# Reading a Minibinder Interface on a Limnothrix DUF3349 Protein

Let's begin with the surface the binder covered: a mostly helical patch on the DUF3349 domain-containing protein from Limnothrix. It offered a tryptophan and a tyrosine, small nonpolar side chains, and a scattering of polar and charged groups.

The target: MLLPPAIRDYVKAQFPIEQQETVLGILVNYPQDPAATAHTEQVLMAALTLAGGNLGQLKAYVEVAIEDEAELLGWAAAEGMHP

The starting minibinder, 88 residues long: MSKEEEFEMRVRHIMLVLAGIVEETMKQRGYSKKEIKEVKKKEKKAKEILKKKGNEKTLEELSELFKEIRKENDLKLAEKFFKIALSL

Structure prediction before any mutation:
Amino acid sequence: MLLPPAIRDYVKAQFPIEQQETVLGILVNYPQDPAATAHTEQVLMAALTLAGGNLGQLKAYVEVAIEDEAELLGWAAAEGMHP
Amino acid sequence: MSKEEEFEMRVRHIMLVLAGIVEETMKQRGYSKKEIKEVKKKEKKAKEILKKKGNEKTLEELSELFKEIRKENDLKLAEKFFKIALSL
Repeated sequence: MLLPPAIRDYVKAQFPIEQQETVLGILVNYPQDPAATAHTEQVLMAALTLAGGNLGQLKAYVEVAIEDEAELLGWAAAEGMHP
Repeated sequence: MSKEEEFEMRVRHIMLVLAGIVEETMKQRGYSKKEIKEVKKKEKKAKEILKKKGNEKTLEELSELFKEIRKENDLKLAEKFFKIALSL
């Protein structure tokens, strides 16, 4: 999976340098539907935004997204985050 | 959304994120797999008790602790969180 520039730039700006490779690996391995690439980008950006640069939080949000993308997006909306 | 649905959503959100913070922080600080497994058992128990016996006042108190835990990955405050939840 190629990560869009917006996602790569967010990771570089918000996560500690020593964690960035780990973060990118998590995002690259996210299950993707080729017919829904824009939706997947929205979900990943929501998980990143919710995590706020915290690796443990990101791992938790990505696990939720894999099980139920709508639940993750609902949490992002409740926080006022509309990526 | 009903008040009951909102309460459950907030509990799921807080408990999931707290568990992620605690596990990652414990791994980074060199805790054993056994120690991490024991904390996960405590977290699961705390989540179930909070769902069954928690109320708005309790959740507000725990939400404030959660905000502080998130800031510093504070394992001591996480332990306090679990003590409050488990004592309900």

All structures and binding effects here were model predictions, and experiments might show something different.

Along the binder's first helix, Met9, Arg12, His13 and Leu16 faced the region around target Tyr61, Glu71 and Trp75. Binder Val17 and Ile21 rested against target Gln57, and binder Glu24 paired with target Lys59. Arg70 in the binder's third helix and Asn73 in the adjoining loop added hydrogen bonds. Each trial was built on the running best, initially this design.

## Trial 1: R12N

Honestly, the R12N mutant looked like a step backward in predicted binding. Binder Arg12 had formed a salt bridge with target Glu71, whereas the shorter, neutral asparagine only grazed Glu71 and Trp75. Losing both reach and charge probably mattered, and arginine stayed.

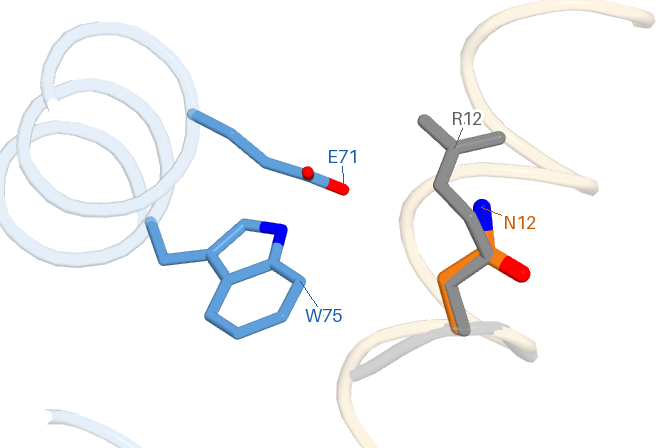
R12N beside target Glu71 and Trp75, with the old side chain gray, the new one orange and target residues blue. The close-ups each come from a single predicted structure, whose polar contacts are dashed; the discussion ignores those that don't recur across predictions.

## Trial 2: M9Q

The binder with M9Q was predicted to bind more avidly than the running best. Binder Met9 had leaned on target Trp75; glutamine instead hydrogen-bonded to Glu71 and Trp75. An amide can engage both a carboxylate and an indole NH, which may explain the gain. M9Q was carried forward.

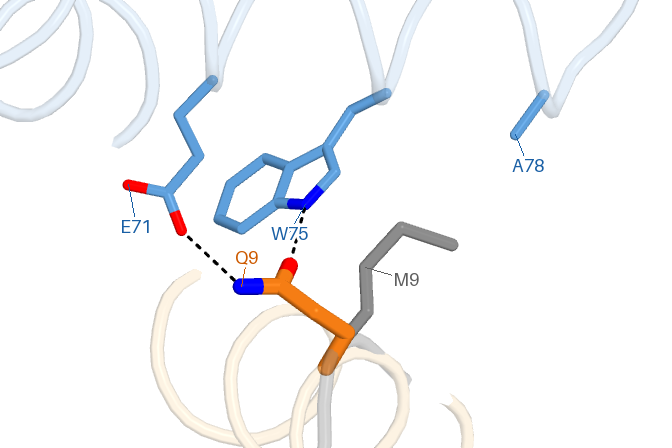
M9Q with target Glu71, Trp75 and Ala78.

## Trial 3: H13W and N73Q

A note on H13W with N73Q: the pair greatly weakened predicted affinity. Binder His13 had hydrogen-bonded to target Tyr61 while nestling against Tyr61 and Trp75, and binder Asn73 had hydrogen-bonded to target Asn54. The variant could not be placed reliably, so its contacts were unknown. Tryptophan may have been too bulky, but neither replacement was tested alone.

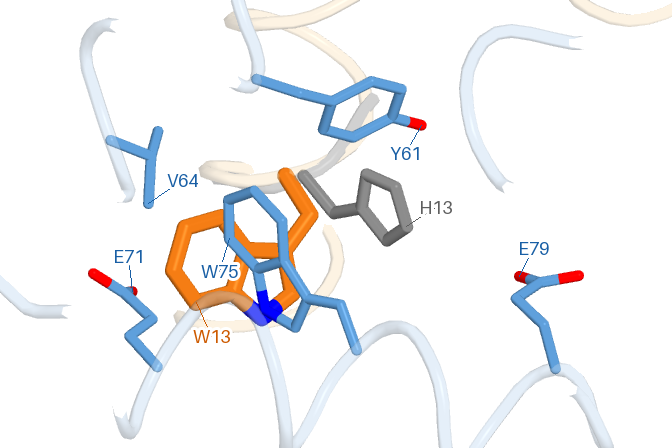
H13W laid onto the earlier design's pose, near target Tyr61, Trp75 and Glu79.

## Trial 4: G20F and R70S

With G20F and R70S in place, modelled binding was weaker than for the running best. In the binder's first helix, Gly20 had skimmed target Gly56 and Ala60, and phenylalanine now lay against Gly56 and Gln57. But binder Arg70 had hydrogen-bonded to target Gln57, Tyr61 and the Leu50 backbone, while serine made no lasting contact. Binder Gln9, Leu16 and Ile21 also lost contacts. Either the missing arginine or the added ring could have unsettled the interface.

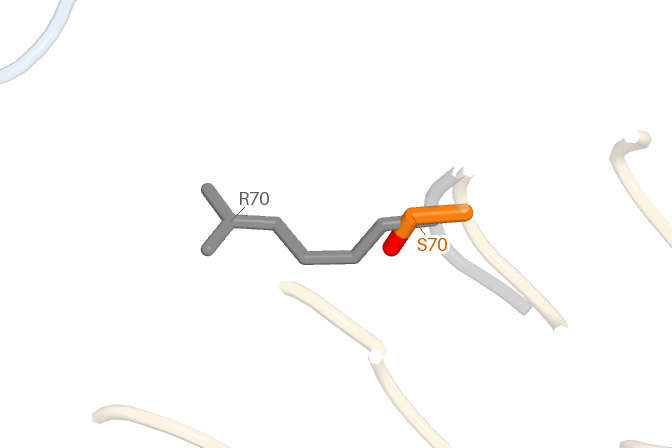
R70S, with the old binder laid onto the new pose and no target residue close enough to draw.

## Trial 5: I21V

I21V was expected to weaken binding sharply. Yet binder Val21 sat against target Gln57, as isoleucine had. Elsewhere, binder Lys27 no longer lay near the like-charged target Lys59, which would ordinarily seem helpful. The contacts did not explain this result.

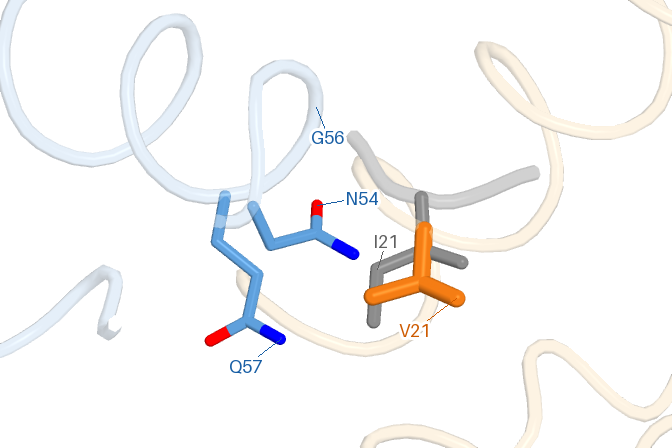
I21V with target Asn54, Gly56 and Gln57.

## Trial 6: H13V and V17M

Frankly, the mutant with H13V and V17M looked like a long step backward in the predictions. Binder His13 had engaged target Tyr61 and Trp75, with binder Val17 against Gln57 and Tyr61; afterward, no trustworthy arrangement emerged. Valine could not supply histidine's side-chain hydrogen bond, though the longer methionine might also have interfered.

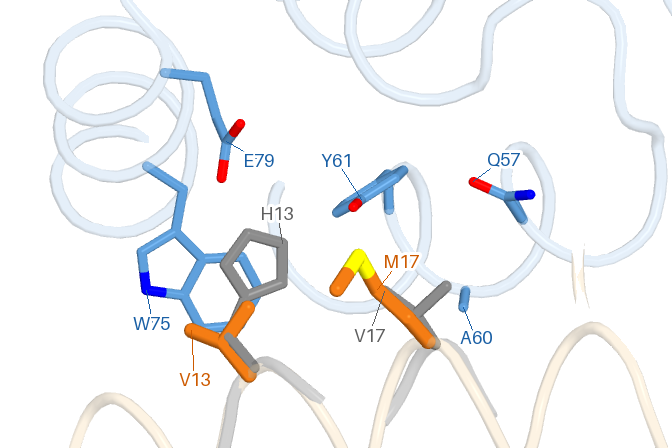
H13V and V17M laid onto the earlier design's pose, near target Gln57, Tyr61 and Trp75.

## Trial 7: E72K and N73D

The binder with E72K and N73D was predicted to hold the target more tightly than the running best. Position 72, in the binder's third helix, had no persistent target contact before or after. Binder Asp73 kept the hydrogen bond to target Asn54. A carboxylate may have accepted that bond more strongly, or the redistributed charge may have helped, but the effects could not be separated. Both replacements were carried forward.

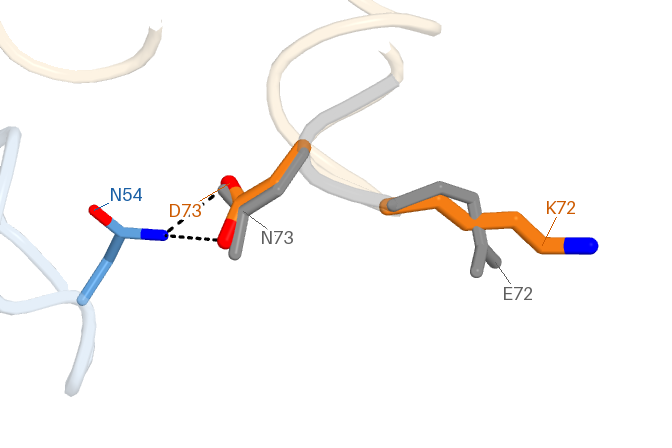
N73D and E72K with target Asn54.

## Trial 8: H13T

As for H13T, it lowered computed affinity by a wide margin. Binder His13 had fitted against target Tyr61 and Trp75, but with threonine the binder's placement became uncertain. This time position 13 changed alone, suggesting that a small polar group could not stand in for histidine's flat, hydrogen-bonding ring.

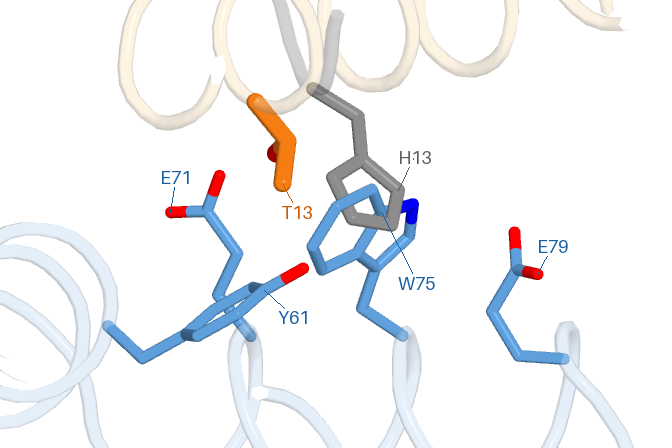
H13T with target Tyr61, Glu71, Trp75 and Glu79.

## Trial 9: H13I and Q28N

With H13I and Q28N in place, predicted binding was far weaker than for the running best. Gln28, farther along the binder's first helix, had only brushed target Gln19 and Leu55. No dependable pose was available to inspect. Given the threonine result, losing binder His13 from beside target Tyr61 seemed the likelier cause, though this trial did not isolate it.

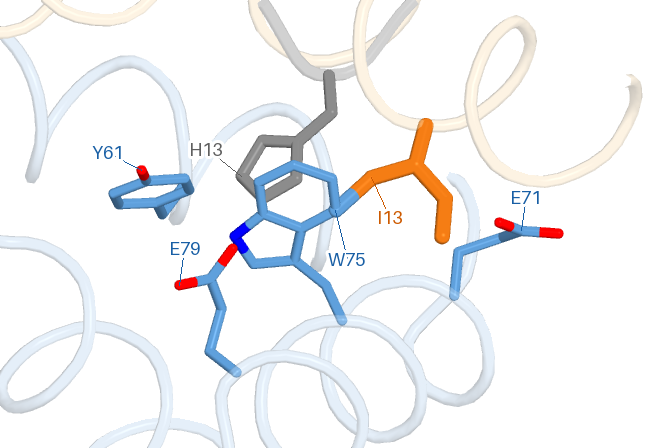
H13I with target Tyr61, Glu71, Trp75 and Glu79.

## Trial 10: Q9F

Q9F was expected to improve binding. Binder Gln9 gave up its hydrogen bonds, and phenylalanine spread across target Glu71, Gly74 and Trp75. Glycine leaves room on a helix surface, and a flat nonpolar ring plausibly suited that space. Binder His13 gained packing with target Glu79, as did binder Glu24 with target Lys59. Binder Arg12 lost its packing against Glu71 and Trp75 but retained its salt bridge. Q9F was carried forward.

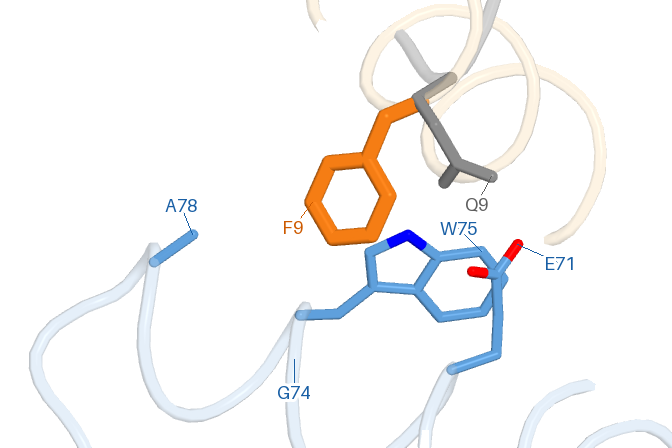
Q9F with target Glu71, Gly74, Trp75 and Ala78.

## Trial 11: F9Y

Honestly, the F9Y mutant looked like a major setback for predicted binding. Binder Tyr9 stayed against target Trp75 and even hydrogen-bonded to it, but lost phenylalanine's fit against Glu71 and Gly74. The packing recently gained by binder His13 and Glu24 also vanished. Since glutamine had helped here, polarity alone was an unlikely explanation; a hydroxyl on a rigid ring may have demanded a poorer position.

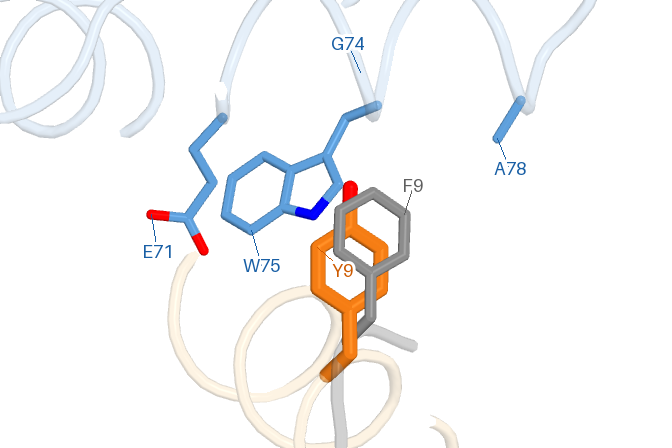
F9Y with target Glu71, Gly74, Trp75 and Ala78.

## Trial 12: F9K and R12S

The binder with F9K and R12S was predicted to bind much less avidly than the running best. Both new side chains scarcely reached target Trp75. The ring contacts of binder Phe9 and the salt bridge from binder Arg12 to target Glu71 disappeared together, and both losses may have contributed.

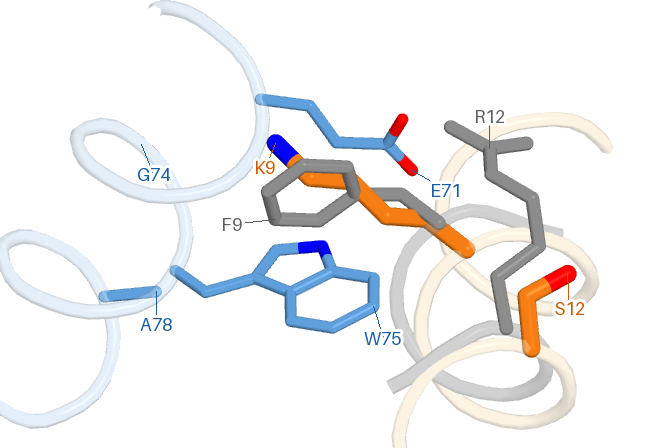
F9K and R12S with target Glu71, Gly74, Trp75 and Ala78.

## Trial 13: E24K

A note on E24K: it cut modelled affinity steeply. Binder Glu24 had lain against target Leu55, Gly56 and Lys59, forming a salt bridge with that lysine. Binder Lys24 merely grazed target Asn54, plausibly because attraction had become repulsion. Binder Ile21 lost its packing and Arg70 its hydrogen bond with target Gln57, although the backbone of binder Val17 gained a hydrogen bond there.

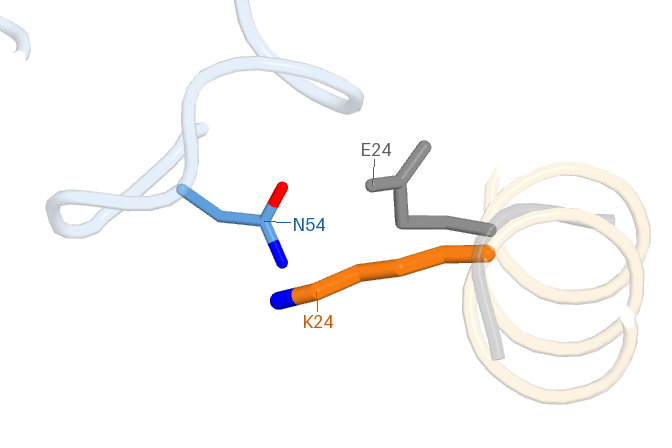
E24K near target Asn54, with the old binder laid onto the new pose.

## Trial 14: E24D

With E24D in place, computed binding was weaker than for the running best. Binder Asp24 kept the charge but lost the salt bridge, only brushing target Asn54 and Gly56. Binder Val17 traded packing on target Tyr61 for a backbone hydrogen bond to Gln57, and binder Ile21 lost its hold on Gln57. Aspartate was apparently too short, although shortening cost less than reversing the charge.

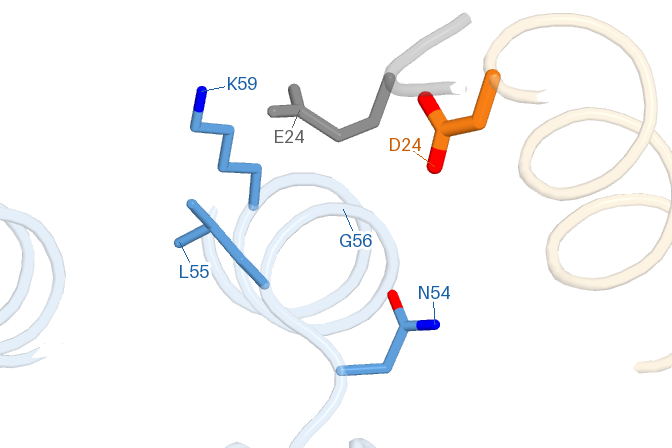
E24D with target Asn54, Leu55, Gly56 and Lys59.

## Trial 15: R12Y and G20M

R12Y with G20M was expected to weaken binding severely. The complex could not be modelled with confidence. Tyrosine removed the charge that binder Arg12 had offered target Glu71, while methionine added bulk where binder Gly20 had skimmed target Gly56 and Ala60. Either might have been responsible.

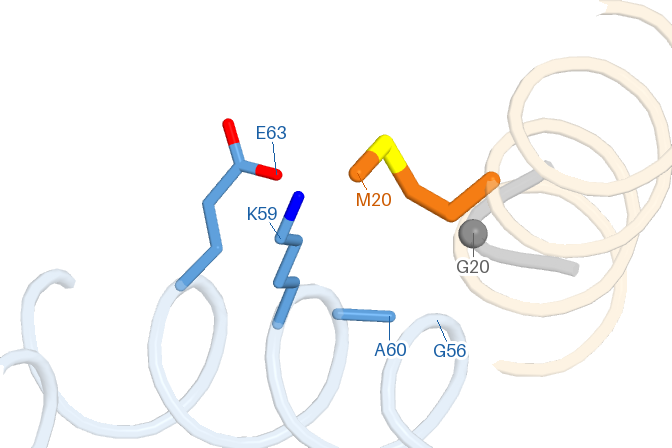
G20M with target Gly56, Lys59, Ala60 and Glu63.

## Trial 16: F9W and L16Y

Frankly, the mutant with F9W and L16Y looked like a big step backward in modelled binding. Binder Trp9 still met target Gly74 and Trp75 but exchanged Glu71 for Ala78. Binder Tyr16 kept leucine's contacts with target Val64 and Trp75 but exchanged Ala60 for Glu63. The larger rings may have fitted poorly, though neither could be blamed alone.

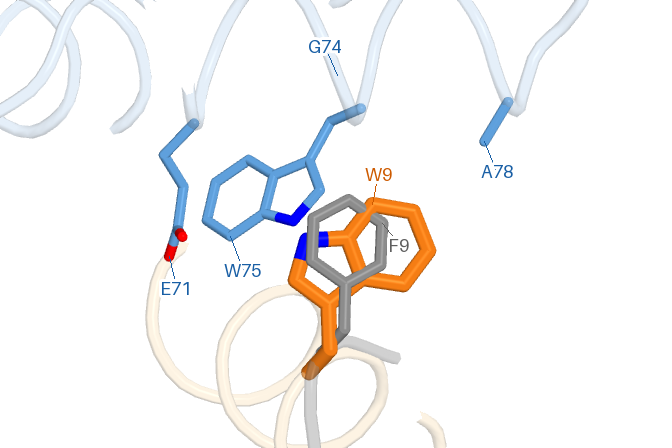
F9W with target Glu71, Gly74, Trp75 and Ala78.

## The overall best: M9F, E72K and N73D

The best design came from trial 10, with a confidently modelled interface and far better predicted binding than the start.

Its sequence: MSKEEEFEFRVRHIMLVLAGIVEETMKQRGYSKKEIKEVKKKEKKAKEILKKKGNEKTLEELSELFKEIRKKDDLKLAEKFFKIALSL

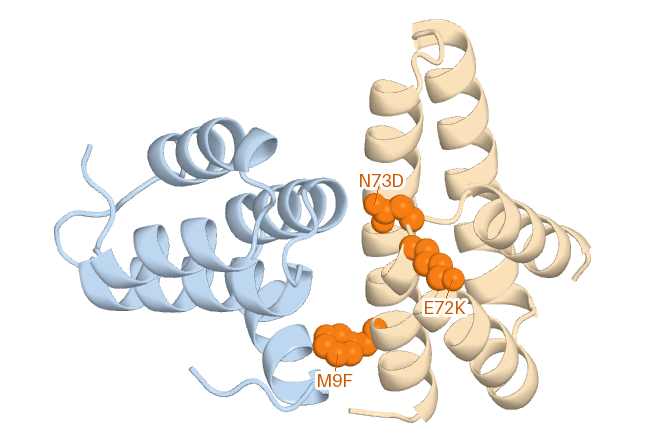
The whole final complex, with the target pale blue, the binder pale orange and the M9F, E72K and N73D side chains as orange spheres.

So what did this target want? Around its Tyr61 and Trp75, the predictions favored phenylalanine at binder position 9 and histidine's hydrogen-bonding ring at 13. They also favored long, complementary charges: binder Arg12 for target Glu71, and binder Glu24 for target Lys59.

Binder Leu16, Val17 and Ile21 supplied aliphatic packing around a small Gly20. Binder Arg70 contributed hydrogen bonds and a salt bridge to target Glu79, while binder Asp73, favored together with Lys72, engaged target Asn54. Of these supporting positions, only 21 was tested alone.

The predictions argued against replacing binder His13, adding a hydroxyl to Phe9, trimming Ile21, or shortening or recharging the salt-bridging side chains. On this surface, even replacements that looked conservative could carry a large predicted cost.